# Designing a nanobody against ThiS

ThiS is a small sulfur carrier protein of thiamine biosynthesis, and the target here comes from Vibrio.

Target sequence: MQIKINDQTYSFEDGLTLSAVIDRQTLPQSGSVYALNEQIIPKVNWEKTPLKDGDEIALFQVIAGG

Starting nanobody: QVQLQESGGGLVQPGGSLRLSCAASGFTIRKYLMRWYRQAPGEEREFVAFIIPALGIINYADSVKGRFTISRDNGKNTLYLQMNSLKPEDTAVYFCVATRGYLPSSWGQGTQVTVSS

This is the structural model for those sequences.
């Protein structure tokens, strides 16, 4: 499946969750807001949120680590 | 190419108001984290406020909460800062800042705000 993270498209095997993609791409977890197709996904739901081909993930680092 | 242009700064008396604008070009503010920072002479840059235009999420530094209001017009691709009840401590250069994901931030050139009797 192809997943868009902000402006870049990535390829993954089918059946991954948002949590799995965050881990594989080493994306920020602390101080971050994640939205799937413009809908906020709270951290407690990352592991319960399956992804499909064409999904768009938006990441916002609202607490600056750098 | 990301470009940010601030305007609306000036000289104002304590208790006065100013409205800052930040015109963005080369990108859509809707997809970005948009912030205001300020820097007084001899001081480090200080966070003022952020908005996530796509989600309507807003936050303020404690020092400006209740006095400043961040907003945007996605159709005009413009960020705003309404500053009320201004104090001498608010004297600074105010910067518009745009960030996509965890990429390096883009900064405007700043607009001077001076609060003095």
């Amino acid at each position: 499946m192809q997943i868009k993270i902000n402006d870049q498209t990535y390829s993954f095997e089918d059946g991954l969750t948002l949590s799995a993609v965050i881990d594989r791409q080493t994306l920020p977890q602390s101080g971050s807001v994640y939205a799937l197709n413009e809908q906020i996904i709270p951290k407690v739901n990352w592991e319960k949120t399956p992804l499909k081909d064409g999904d768009e993930i938006a990441l916002f680092q609202v607490i600056a680590g750098g | 190419q990301v470009q940010l242009q601030e305007s609306g700064g000036g000289l104002v008396q304590p208790g006065g108001s100013l409205r800052l604008s930040c015109a963005a070009s080369g990108f859509t503010i809707r997809k970005y984290l948009m912030r205001w920072y300020r820097q007084a002479p001899g001081e480090e840059r200080e966070f003022v406020a952020f908005i996530i235009p796509a989600l309507g999420i807003i936050n303020y530094a404690d020092s400006v909460k209740g006095r400043f209001t961040i907003s945007r017009d996605n159709g005009k691709n413009t960020l705003y800062l309404q500053m009320n009840s201004l104090k001498p401590e608010d004297t600074a250069v105010y910067f518009c800042v745009a960030t996509r994901g965890y990429l390096p931030s883009s900064w405007g050139q700043g607009t001077q705000v001076t609060v003095s009797s």

The site is a largely hydrophobic surface on the target's strands, including V33, A35 and A58 through Q61. Surrounding loops add the nonpolar P28, I40 and V62, the polar N6 and Q39, and the acidic D7 and E38.

In the starting nanobody, CDR1 pairs R30 with target E38 and rests L33 on V62. CDR2 supplies the hydrophobic F50, I52, L55 and I57, while CDR3 reaches the target through R100 and Y102. Numbering is sequential along each chain and follows no antibody scheme.

All structures and binding outcomes here are computed, and none is measured. Each mutant is built on and compared with the current lead, the best design up to that point.

## Mutant 1: R100W

R100W in CDR3 lowers predicted affinity. The arginine lies against target N6, hydrogen bonds to its backbone and forms a salt bridge with D7. Tryptophan has no charge to offer D7, which may explain the loss in this background, although the mutant cannot be placed reliably on the target. The starting design remains the current lead.

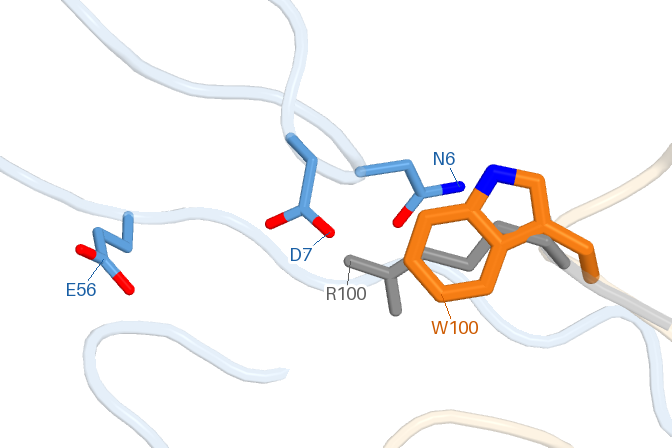
R100W near target N6, D7 and E56, with the old side chain in gray, the new one in orange and target residues in blue. These views use one predicted model apiece and draw its polar contacts as dashes; the description keeps to bonds found in a majority of the models.

## Mutant 2: L33R

The CDR1 mutation L33R is predicted to be harmful and is dropped. Leucine makes a hydrophobic contact with target V62. The arginine's placement is uncertain, but burying a charge against valine would probably be costly.

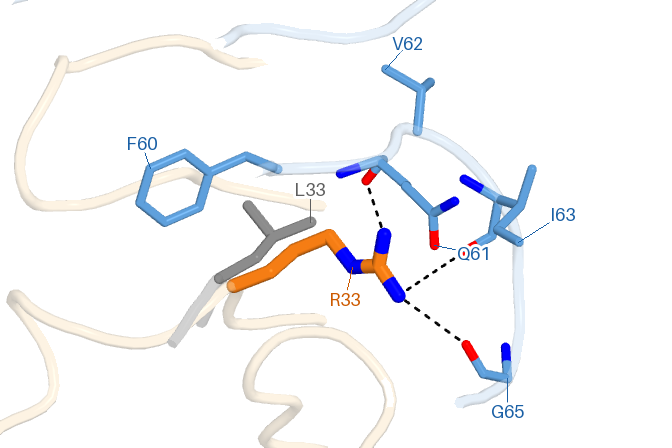
L33R beside target F60, Q61, V62, I63 and G65.

## Mutant 3: I52S

With I52S in CDR2, the modelled interaction gets weaker, so isoleucine stays. It sits against the ring of target F60. The mutant has no dependable binding geometry, but a small, polar serine would plausibly leave that ring poorly covered.

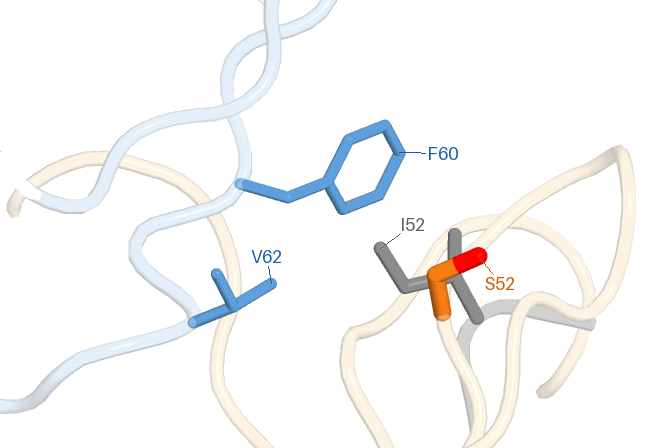
I52S, laid onto the earlier design's pose, with target F60 and V62.

## Mutant 4: Y102I

Predicted binding is improved by Y102I in CDR3, and this mutant becomes the current lead. Tyrosine touches target L27, P28 and L59, whereas isoleucine keeps only P28. The contacts alone do not explain the gain, though a compact aliphatic side chain may fit this edge of the site more easily than a ring.

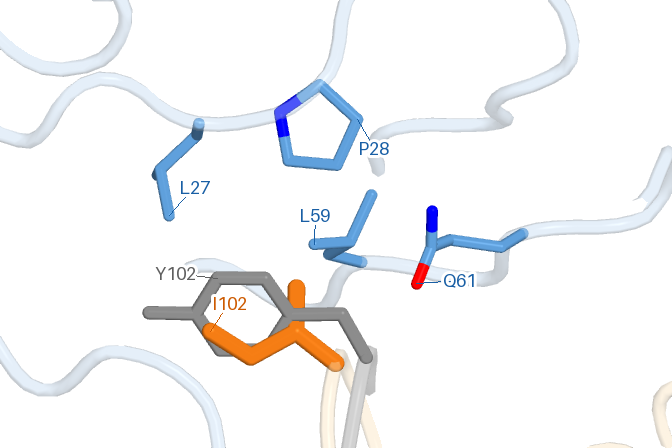
Y102I with target L27, P28, L59 and Q61.

## Mutant 5: G101R

G101R in CDR3 gives much lower predicted affinity and is discarded. The glycine only grazes target N6, L59 and Q61, and no convincing complex emerges with arginine. There may be no room for a long side chain, or the loop may need glycine's backbone freedom.

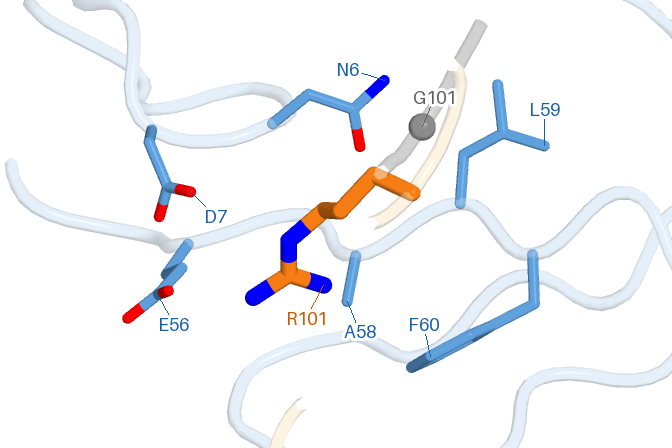
G101R among target N6, D7, E56, A58, L59 and F60.

## Mutant 6: R100W

R100W, now made alongside I102, is predicted to be helpful and joins the current lead. In this background the arginine contacts target N6 and pairs with D7, but lacks its earlier backbone hydrogen bond. Tryptophan lies against both residues, and binder K31 takes over the salt bridge to D7. Elsewhere, binder L55 loses contact with target A35 and F60.

The same mutation thus has opposite outcomes in designs differing only at position 102. Perhaps I102 lets the loop settle so that tryptophan supplies packing while K31 supplies charge.

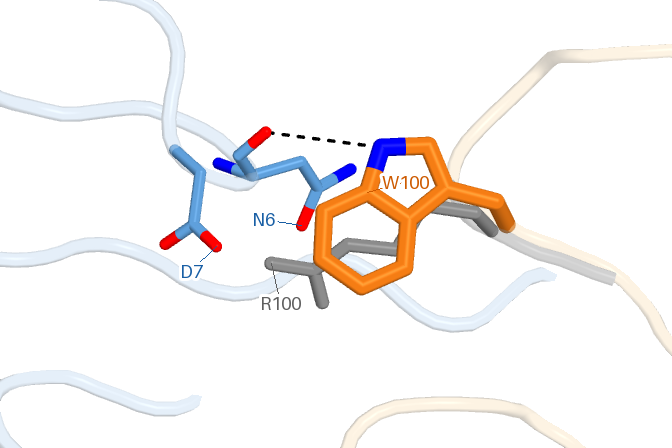
R100W next to target N6 and D7.

## Mutant 7: L55V

Shortening a CDR2 side chain with L55V reduces predicted binding, and leucine is retained. Both residues touch target E38 and I40, so no lost partner accounts for the result. Valine may simply fill the space less well.

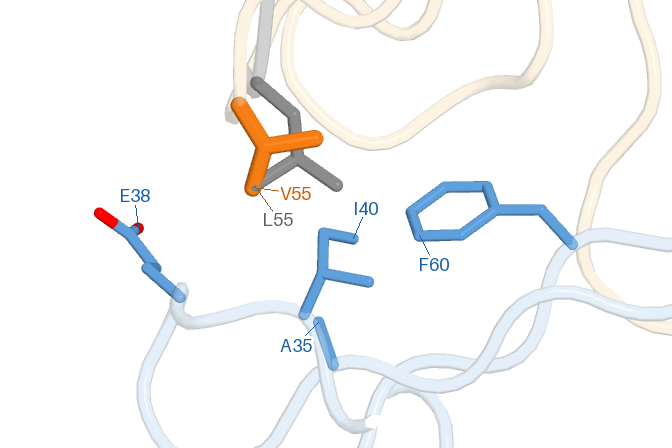
L55V with target A35, E38, I40 and F60.

## Mutant 8: R30M

R30M in CDR1 makes the modelled interaction much weaker and is not kept. Arginine forms a salt bridge with target E38, while methionine finds no lasting partner. The bridge from binder K31 to target D7 also disappears. Binder L55 regains target A35 and F60, but this packing apparently cannot replace the charge pairs.

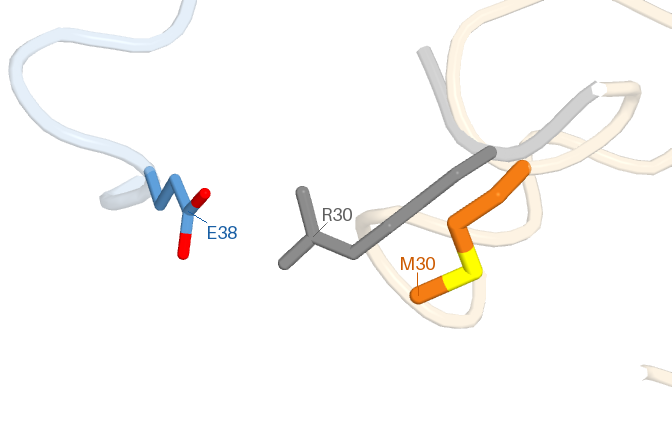
R30M and target E38.

## Mutant 9: P104S

Predicted affinity is far lower with P104S in CDR3, so proline stays. It has no persistent contact with the target, and the mutant's placement is unreliable, leaving the result unexplained by contacts. One possibility is that proline's rigid ring holds CDR3 in a useful shape.

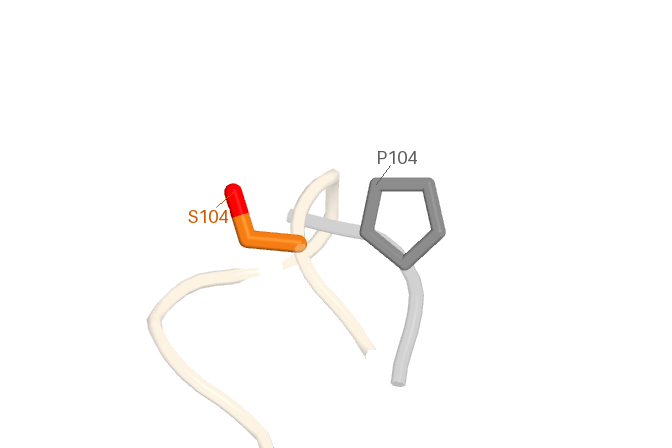
P104S, with no target residue close enough to be drawn.

## Mutant 10: R30L

R30L is predicted to be very harmful, and the current lead is unchanged. Leucine cannot reproduce the arginine's salt bridge to target E38, and the mutant adopts no well-defined position. Together with R30M, this suggests that position 30 needs a positive charge more than hydrophobic bulk.

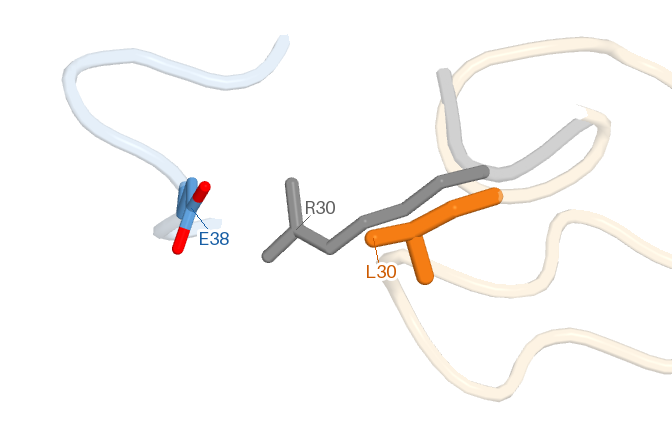
R30L and target E38.

## Mutant 11: A54M

The modelled interaction gets stronger with A54M in CDR2, which is carried forward with Y102I/R100W. Alanine makes no stable contact, but methionine reaches target E38, A58 and F60. Nearby, binder I52 gains target V33 and binder L55 recovers A35 and F60, while binder I57 leaves target I40. The flexible, nonpolar methionine seems to fill unused space and seat CDR2 better on the strands.

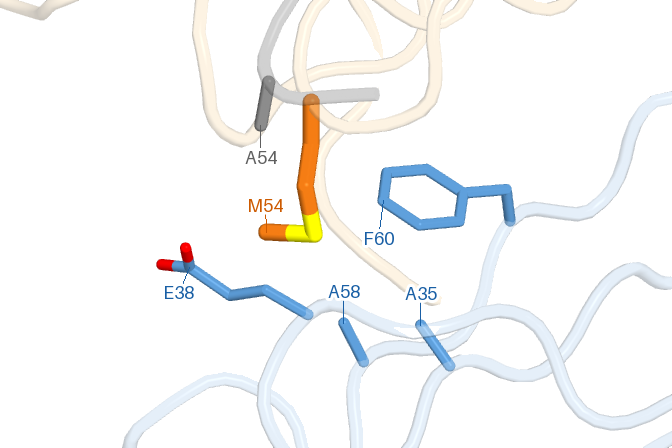
A54M with target A35, E38, A58 and F60.

## Mutant 12: M54W

M54W greatly reduces predicted binding and is set aside. Methionine fits against target E38, A58 and F60, whereas the tryptophan's contacts cannot be assigned with confidence. Its broad, rigid ring is probably too large for the space.

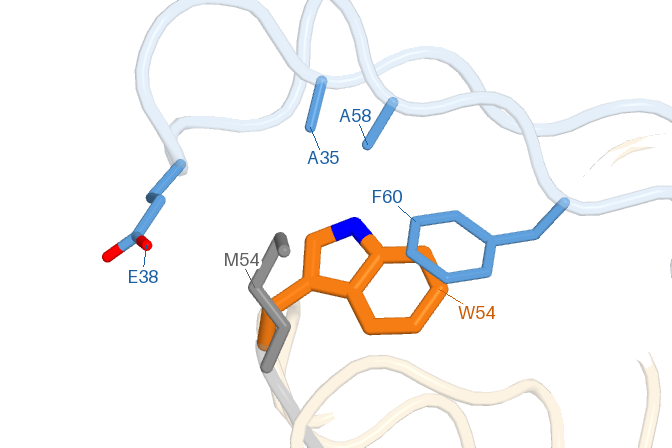
M54W, laid onto the earlier design's pose, with target A35, E38, A58 and F60.

## Mutant 13: I52W

With I52W, predicted affinity is much lower, and the current lead keeps I52. Isoleucine now nestles against target V33 and F60, while tryptophan yields no trustworthy complex. Since serine also does worse here, the position appears to call for a medium-sized hydrophobic residue.

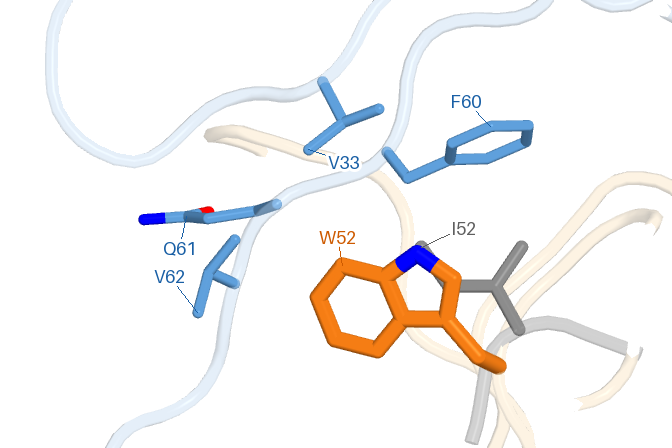
I52W near target V33, F60, Q61 and V62.

## Mutant 14: M54Q

M54Q weakens the modelled interaction, so methionine remains. Glutamine keeps the contact with target F60 but gives up E38 and A58. Binder I52 also loses target V33, and binder I57 returns to target I40. The two side chains are similar in length, so methionine's nonpolar character probably matters as well as its reach.

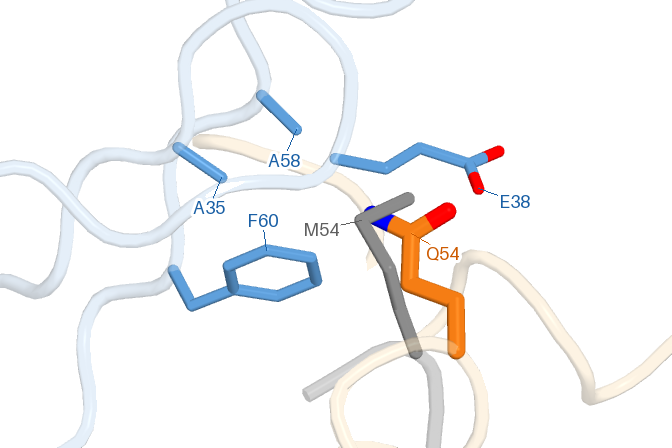
M54Q beside target A35, E38, A58 and F60.

## Mutant 15: I102W

Predicted binding is reduced by I102W, which is not adopted. Isoleucine rests on target P28, while tryptophan trades that contact for I5, N6, L27 and L59. Like tyrosine, it touches more of the target yet fares worse than isoleucine, suggesting that a large ring here carries a cost in overall fit.

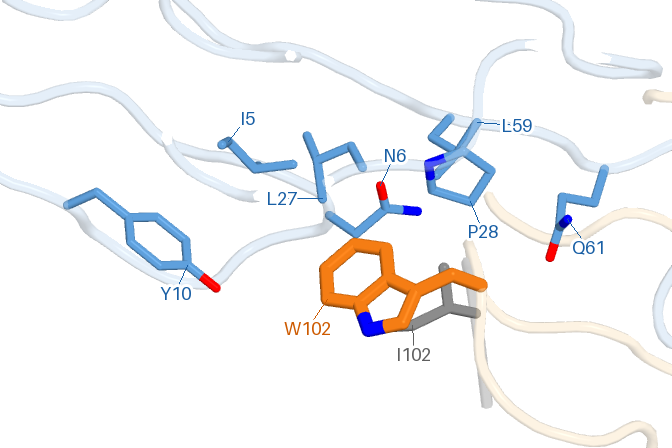
I102W among target I5, N6, Y10, L27, P28, L59 and Q61.

## Mutant 16: R35I

R35I in CDR1 is predicted to be strongly harmful, so arginine is kept. It merely brushes target Q61, and isoleucine makes no sustained contact. CDR3 responds, however: W100 gains a hydrogen bond to target D7 and contacts with A58 and F60, while I102 loses target P28. R35 may therefore help position that loop.

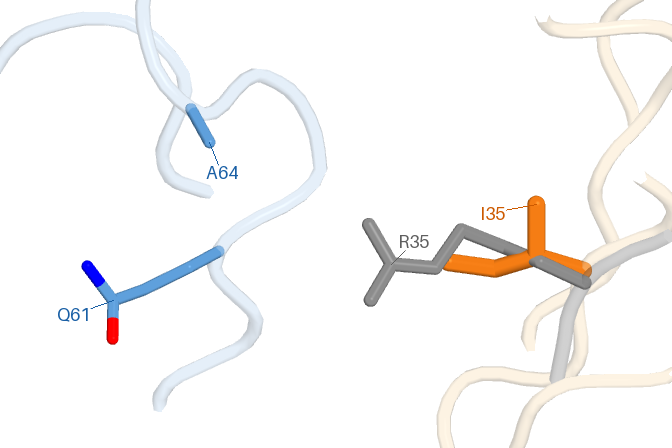
R35I with target Q61 and A64.

## The final design: A54M/R100W/Y102I

The best design is A54M/R100W/Y102I. Its predicted affinity is much higher than that of the starting nanobody, and its interface is modelled with moderate confidence.

Final sequence: QVQLQESGGGLVQPGGSLRLSCAASGFTIRKYLMRWYRQAPGEEREFVAFIIPMLGIINYADSVKGRFTISRDNGKNTLYLQMNSLKPEDTAVYFCVATWGILPSSWGQGTQVTVSS

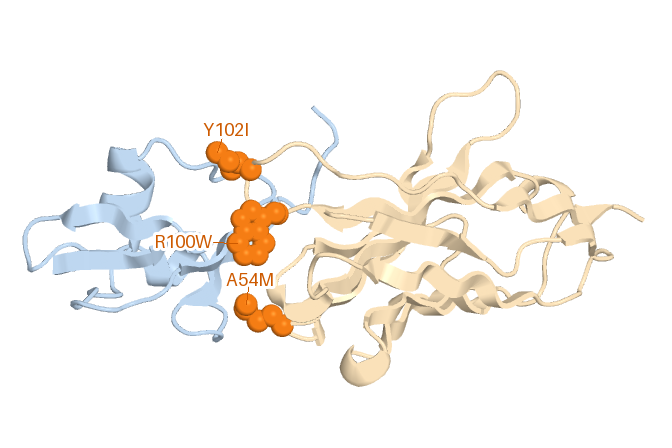
The whole final complex, with the target in pale blue, the binder in pale orange and the side chains of A54M/R100W/Y102I as orange spheres.

## What ThiS wants from a binder

The predictions favor a hydrophobic center with carefully sized side chains. Binder I52, M54 and L55 gather around target F60, while binder L33 and F50 cover V62. Among the residues tried, position 52 prefers a medium aliphatic side chain, position 54 a long, flexible, nonpolar one, and position 55 leucine over valine. Polar residues or tryptophan at 52 and 54, and arginine at 33, are disfavored.

At the rim, the predictions favor positive charges facing the target's acids, with binder R30 at E38 and binder K31 at D7. Hydrophobic replacements for R30 sharply reduce predicted binding. In CDR3, a compact isoleucine at 102 against target P28 is preferred to an aromatic ring, and with it in place, tryptophan at 100 suits target N6 and D7.

The predictions also favor preserving binder R35, G101 and P104. These residues make little or no contact with the target, yet the replacement tried at each greatly lowers predicted affinity, possibly by disturbing the shape or placement of CDR3.